Target, a bacterial SpoU-type tRNA/rRNA methyltransferase domain protein: MESAVILHNIRSVHNVGSIFRTADGAGVSKIILTGYSPSPIDHLGQPRKDFAKVSLGAENMVPWTQLKTIGAAIKQLKKEGFTIVAIELDKKSVNLFKYKPKKGEKLALILGNEVEGVSKPTLKQCDVIAQIPMRGKKESLNVSVAAGVAMFTLLK

Starting design, a 74-residue minibinder: QPFDGLSDEEIQRLFLERFARDLAAARSSSSSGSSEERDERLRAIAERYNAAQRLAAERGGDRAEVLRRFLLSQ

Computed backbone of the complex, before any changes:
């Protein structure tokens, strides 16, 4: 089934490149880069070598596009019939492992900023907010790890 | 030592390949496992790989060595 991943305002090329590799392995249909998330190409349309060192060609295997705002990405994906799932800690979040998408449901996952996560206004535009329950309260979850767990838990 | 002849890029590739492999195996485990056991396996993978990624980020220029040590501990 078709799936999408929105990478919003992720700062680290390593995190975005790693997510591209994992998305390829998970069979993600497309990646949408929003805000200031690093892109596989520079302003002149040339491949970024620092990106390629991390993604190791996955940017050539997984279709991707770039949009200025996450609101535009969400609006577009909803029109395409995607259910929008934010991967984030929130008081309204559900346990990711207990969330059961309907058979054939198209999911679009949102991963956000390494420190600030996904903003409240953005979360209000999502259909589901899901969290990965962790045992340790001191540990914050790296966004690339969260993306991989979410992809392999929710996508088929 | 294993992995000594591999470039930093090769180490990165192996790390991410194992991450995906471990996740896929935990997702599709059907022997005696319940959904709770699957969830625990996925959580354990998240914790293990998160610890490696956090340490790698803290060391910056020594990321490949951190990942190499992680691969050796498997």
């Amino acid at each position: 089934m078709e799936s999408a991943v929105i990478l919003h305002n992720i700062r680290s090329v390593h995190n975005v490149g790693s997510i591209f590799r994992t998305a390829d392995g998970a069979g993600v249909s497309k990646i949408i880069l929003t805000g200031y998330s690093p892109s596989p190409i520079d302003h002149l349309g040339q491949p970024r070598k620092d990106f390629a060192k991390v993604s190791l060609g996955a940017e050539n295997m997984v279709p991707w596009t770039q949009l200025k705002t996450i609101g535009a990405a969400i609006k577009q994906l909803k029109k395409e019939g995607f259910t929008i799932v934010a991967i984030e800690l929130d008081k309204k979040s559900v346990n990711l492992f207990k969330y059961k998408p309907k058979k054939g449901e198209k999911l679009a996952l949102i991963l956000g900023n390494e420190v600030e996560g996904v903003s409240k206004p953005t979360l209000k535009q999502c259909d589901v907010i899901a969290q990965i329950p962790m045992r340790g309260k001191k540990e914050s979850l790296n966004v690339s790890v969260a993306a991989g767990v979410a992809m392999f838990t929710l996508l088929k | 030592q294993p992995f000594d002849g591999l470039s930093d890029e090769e180490i990165q590739r192996l790390f991410l390949e194992r991450f995906a492999r471990d996740l896929a195996a935990a997702r599709s485990s059907s022997s005696s496992g319940s959904s709770e056991e699957r969830d625990e396996r996925l959580r354990a993978i998240a914790e293990r790989y998160n610890a490696a990624q956090r340490l790698a980020a803290e060391r910056g220029g020594d990321r490949a060595e951190v990942l190499r040590r992680f691969l050796l501990s498997q």

The binder's helix 1 lies across target H14, R21, T22 and L56 and the helix carrying V145, G148 and F152. Helix 2 meets target F97 and the stretch from P133 to V145, while helix 3 reaches target H14.

All structures and outcomes here are computed, with each effect judged from a modelled interface and nothing measured. Each round makes swaps in the incumbent, the best binder so far, and is compared with it.

## Round 1

What does R27F/R43F do?

Prediction: The variant comes out far behind. Binder R27 in helix 1 and R43 in helix 2 rest on target F152 and F97, and hydrogen-bond to the backbone of target L155 and P133, respectively. Phenylalanine side chains cannot make those bonds, but the variant has no reliable pose, and neither swap can be singled out.

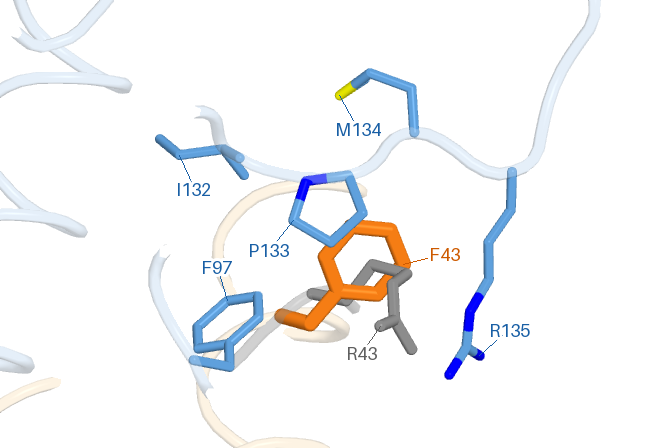
R43F near target F97 and P133, with the old side chain gray, the new one orange and target residues blue. Throughout, dashed lines are the polar contacts of just the one model drawn; the text counts only contacts that most of the models share.

## Round 2

How does E47R in helix 2 fare?

Prediction: Predicted binding is much weaker. Binder E47 lies against target M134 and forms a salt bridge and a backbone hydrogen bond with target R135. The variant cannot be placed with confidence. Trading that salt bridge for like charges plausibly hurts in this setting.

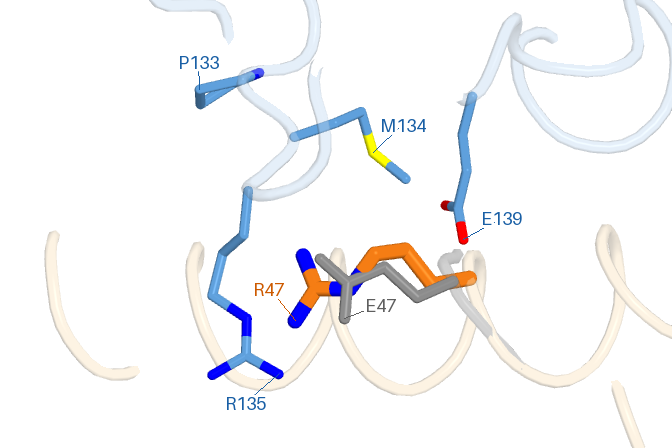
E47R laid onto the earlier design's pose, near target M134 and R135.

## Round 3

What follows from R63E in helix 3?

Prediction: It scores below the incumbent. Binder R63 packs and hydrogen-bonds with target H14, whereas E63 holds no lasting contact. Binder E9 and Q12 also leave target L56, and the salt bridge from binder E47 to target R135 goes. Losing the hold on H14 may loosen the wider interface.

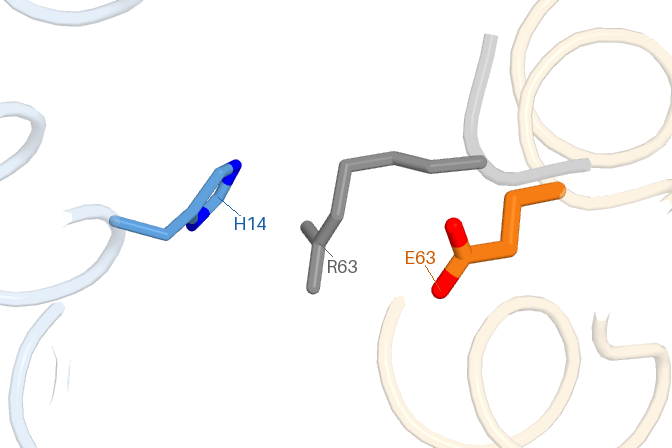
R63E beside target H14.

## Round 4

How does A20I in helix 1 compare?

Prediction: Predicted affinity rises, and this variant becomes the incumbent. Binder A20 touches target F152, while I20 settles against target R21 and T22. The larger, branched side chain probably fills space that alanine leaves open. Elsewhere, binder L42 gains target T153 and binder R43 gains target R135, though binder E9 and Q12 lose target L56.

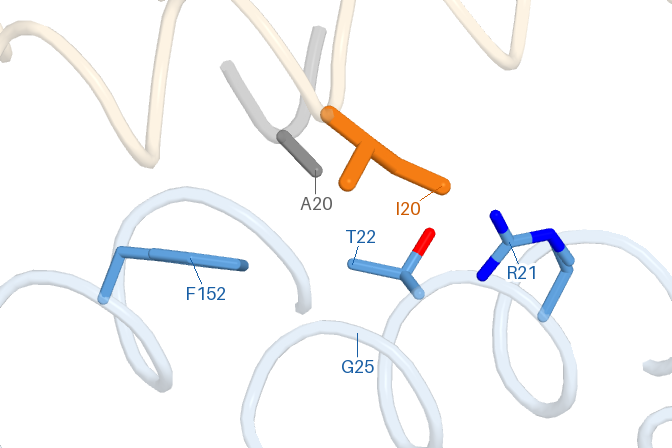
A20I among target R21, T22 and F152.

## Round 5

What about R27S/R59N?

Prediction: The variant scores level with the incumbent, which stays. Binder S27 still touches target F152 but drops the hydrogen bond to target L155, suggesting that bond is dispensable. Binder position 59, in a loop, has no stable target contact before or after.

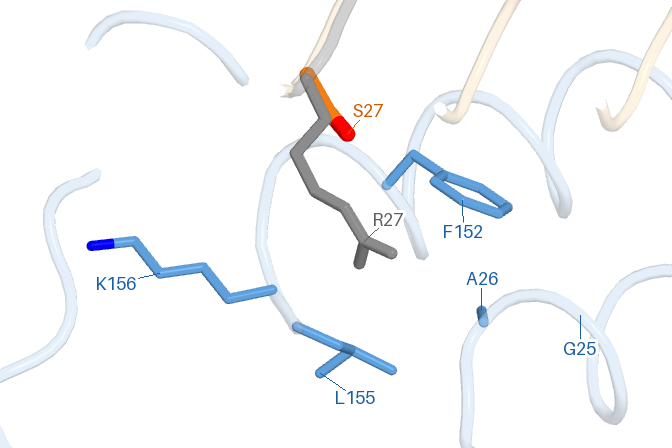
R27S near target F152 and L155.

## Round 6

Where does L23M/A24S in helix 1 lead?

Prediction: It falls far behind in the prediction. Binder L23 covers target G148, V149 and F152, and M23 keeps only the latter two. Binder S24 presses on target F152, which A24 only grazes. In helix 2, A46 loses target M134 and Y49 loses target V145. Leucine may fit this nonpolar patch more snugly than flexible methionine, though serine could also be responsible.

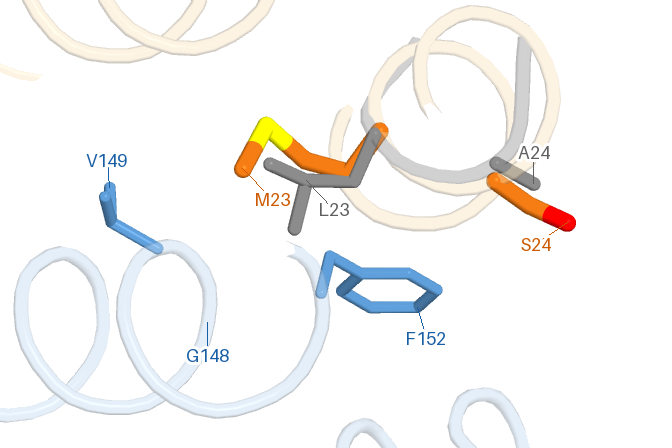
L23M/A24S against target G148, V149 and F152.

## Round 7

What is the effect of R27I?

Prediction: Predicted binding is essentially unchanged, so the swap is not kept. Binder I27 gives up the hydrogen bond to target L155 and lies against target F152 and K156. The position seems to accept a nonpolar side chain without profiting from it.

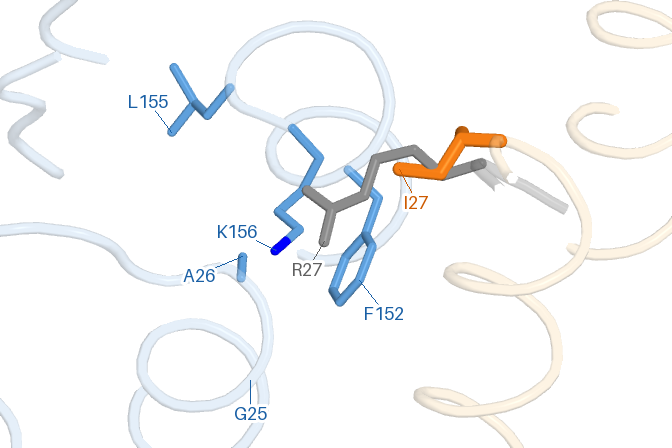
R27I beside target F152, L155 and K156.

## Round 8

How does D39M/N50F in helix 2 do?

Prediction: Predicted affinity falls sharply. Binder M39 keeps the contact of D39 with target F97 and adds target T153. Binder N50 touches target L141 and hydrogen-bonds to the backbone of target N142. F50 loses that bond and pushes among target I132, M134, L141, V145 and A146, while binder A46 and Y49 lose target M134 and V145. The ring may displace its neighbours, but the two swaps are not separated.

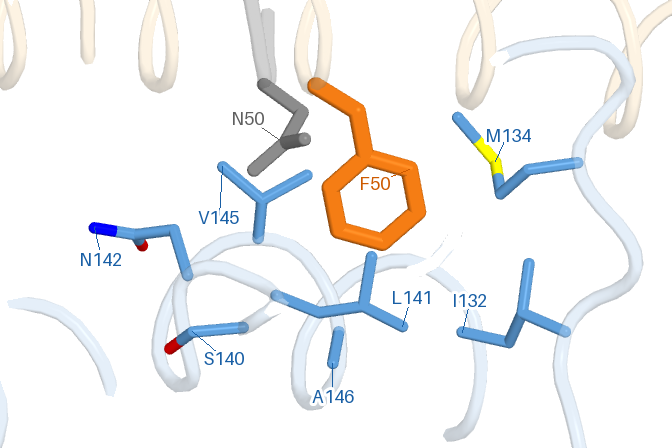
N50F among target M134, L141, N142 and V145.

## Round 9

What happens with L16D/R27M in helix 1?

Prediction: The variant comes out about even and is set aside. Binder L16 packs against target S18 and R21, whereas D16 hydrogen-bonds to the first and forms a salt bridge with the second. Binder M27 keeps target F152 and exchanges the L155 bond for contact with target T153. The new polar contacts may merely offset lost packing, including that of binder I20 on target R21.

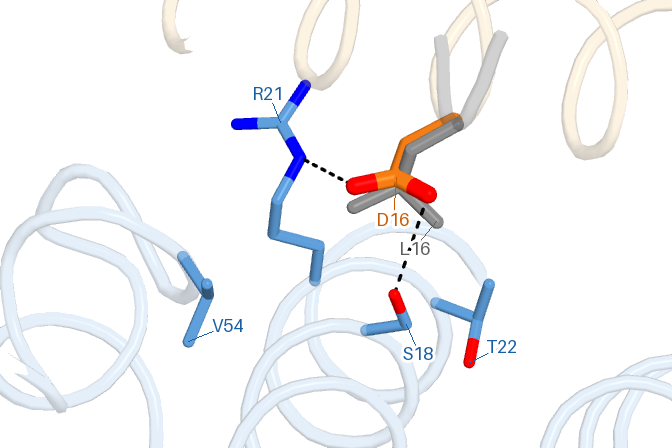
L16D beside target S18 and R21.

## Round 10

What does E47R/Q53F in helix 2 bring?

Prediction: It comes out ahead in the prediction and becomes the incumbent. Binder Q53 touches only target N142, while F53 spreads across target H14, N142, S144 and V145. Binder R47 keeps target M134 but loses the contacts of E47 with target R135 and G136.

The ring's broad packing is a plausible source of the gain, though Q53F is never tried alone. Unlike in round 2, E47 has no salt bridge to lose here, which may make arginine easier to accommodate.

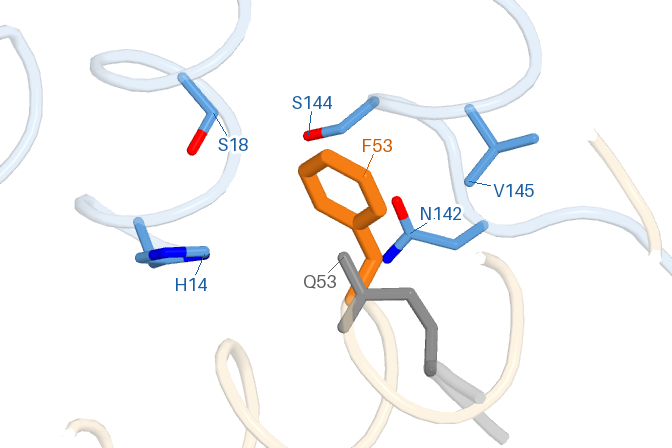
Q53F among target H14, N142, S144 and V145.

## Round 11

How does R63E fare in this incumbent?

Prediction: It scores about the same and is not adopted. Binder R63 now only rests against target H14, and E63 does likewise. With no hydrogen bond at stake and binder F53 also covering H14, the position may matter less than in round 3.

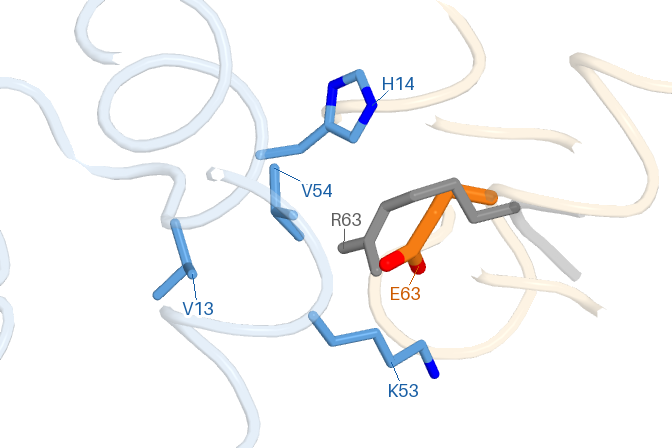
R63E near target H14.

## Round 12

And R27I in this incumbent?

Prediction: Predicted affinity holds steady, and R27 stays. Binder I27 again meets target F152 and K156 while forgoing the backbone bond to target L155.

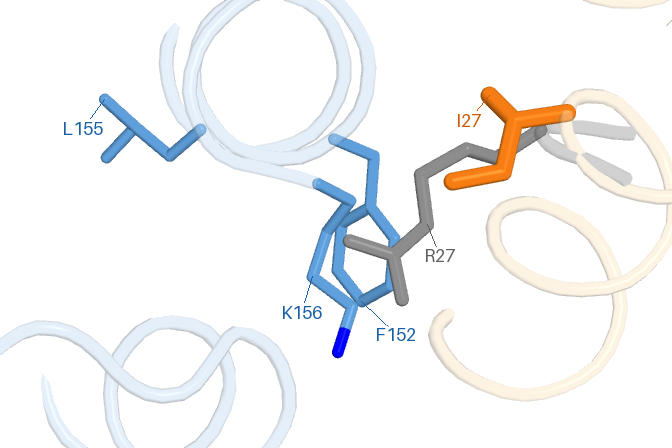
R27I with target F152, L155 and K156.

## Round 13

What does S35E in helix 2 do?

Prediction: Predicted binding is neither stronger nor weaker, and the incumbent stands. Binder S35 has no lasting target contact, while E35 forms a salt bridge with target K100. A charge pair at the rim may gain little over contact with water.

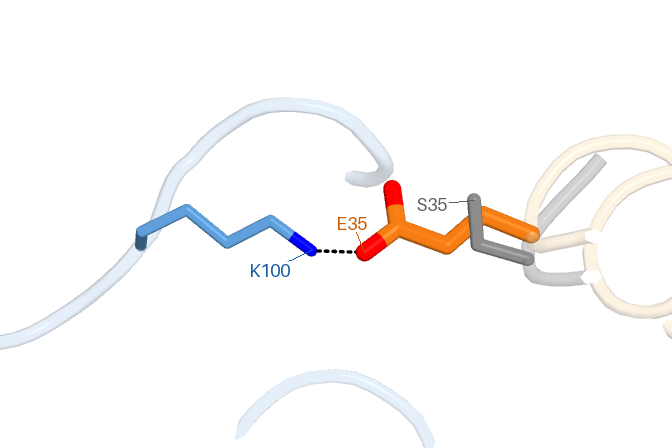
S35E beside target K100.

## Round 14

What comes of P2K?

Prediction: It scores on a par with the incumbent and is dropped. Neither proline nor lysine in this loop at the binder's N-terminus keeps contact with the target.

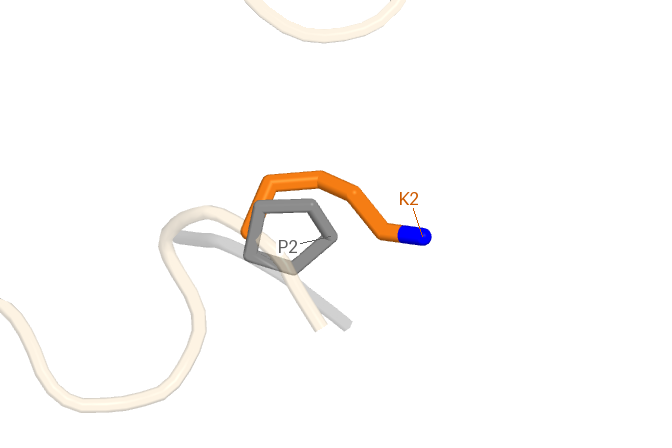
P2K, with no target residue close enough to draw.

## Round 15

How does I20F/A56S compare?

Prediction: The variant scores below the incumbent. Binder F20 leaves target R21 and T22, where I20 sits, for target G25 and F152. In helix 2, S56 only brushes target H14, against which A56 packs. Binder Q12 also loses its hydrogen bond to H14, and binder F53 its packing there. An oversized ring at 20, looser cover of H14, or both could be the cause.

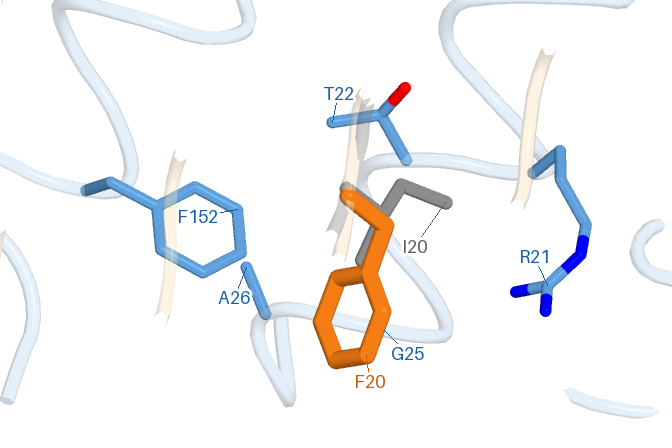
I20F among target R21, T22, G25 and F152.

## Round 16

What is the result of F19Y/A56F?

Prediction: Predicted binding is far weaker. Binder F19 in helix 1 lies on target G148, and binder A56 on target H14. Both swaps add bulk, and tyrosine adds a polar hydroxyl. Crowding is plausible, but no dependable pose emerges to show it.

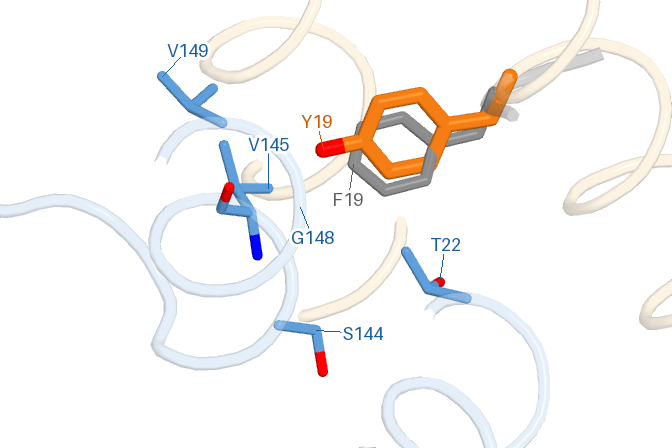
F19Y laid onto the earlier design's pose, near target V145 and G148.

## Round 17

What does E9S in helix 1 change?

Prediction: Predicted affinity stays much the same, and the swap is not kept. Binder E9 leans on target L56, which the shorter S9 hardly reaches. That contact appears to contribute little.

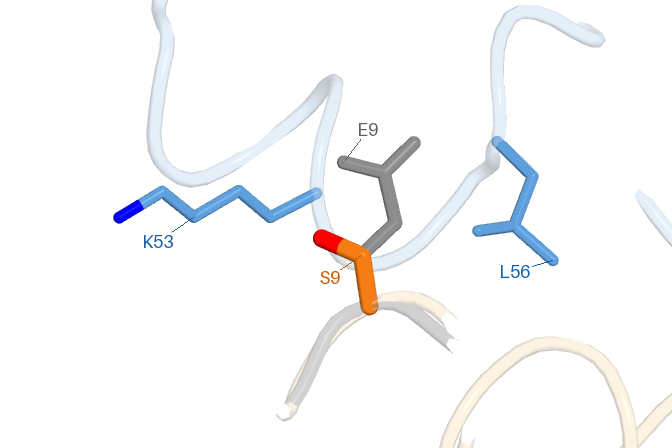
E9S near target K53 and L56.

## What the target wants

The best design overall is the round 10 variant, carrying A20I/E47R/Q53F. It scores above the starting design, and its predicted interface is confident.

Final sequence: QPFDGLSDEEIQRLFLERFIRDLAAARSSSSSGSSEERDERLRAIARRYNAAFRLAAERGGDRAEVLRRFLLSQ

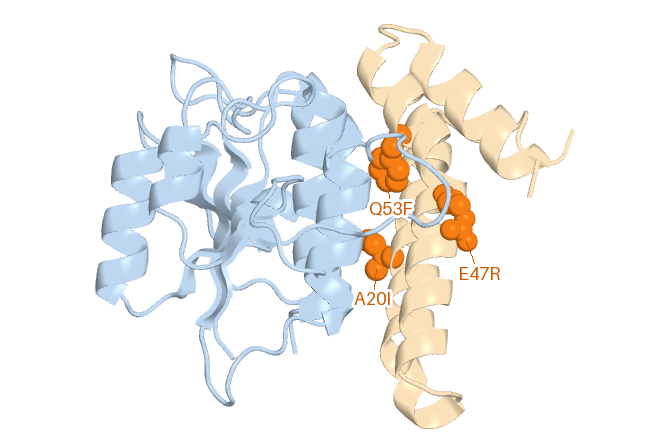
The final complex, with the target pale blue, the binder pale orange and side chains that differ from the start as orange spheres.

The predictions favor close nonpolar packing along binder helix 1. The clearest case is isoleucine at 20, against target R21 and T22. Less directly, they support keeping F19 on target G148 and L23 across target G148, V149 and F152.

On helix 2, they favor an aromatic ring at 53, reaching from target H14 to V145, and a small alanine at 56. Binder R43 and N50 appear worth keeping for their hydrogen bonds to the target's loop backbone. All of this helix 2 evidence comes from paired swaps.

Binder positions 47 and 63 depend on their surroundings: charge reversal is unfavorable in the starting design, where their side chains make a salt bridge or hydrogen bond with the target, but tolerated later. The swaps tried at binder 2, 9, 16, 35 and 59 change little, as do serine, isoleucine and methionine at 27.

The predictions argue against the pairs that put new rings at binder 19, 20, 43, 50 or 56, and against L23M/A24S. Extra contacts alone do not ensure stronger predicted binding, so check what each new side chain displaces.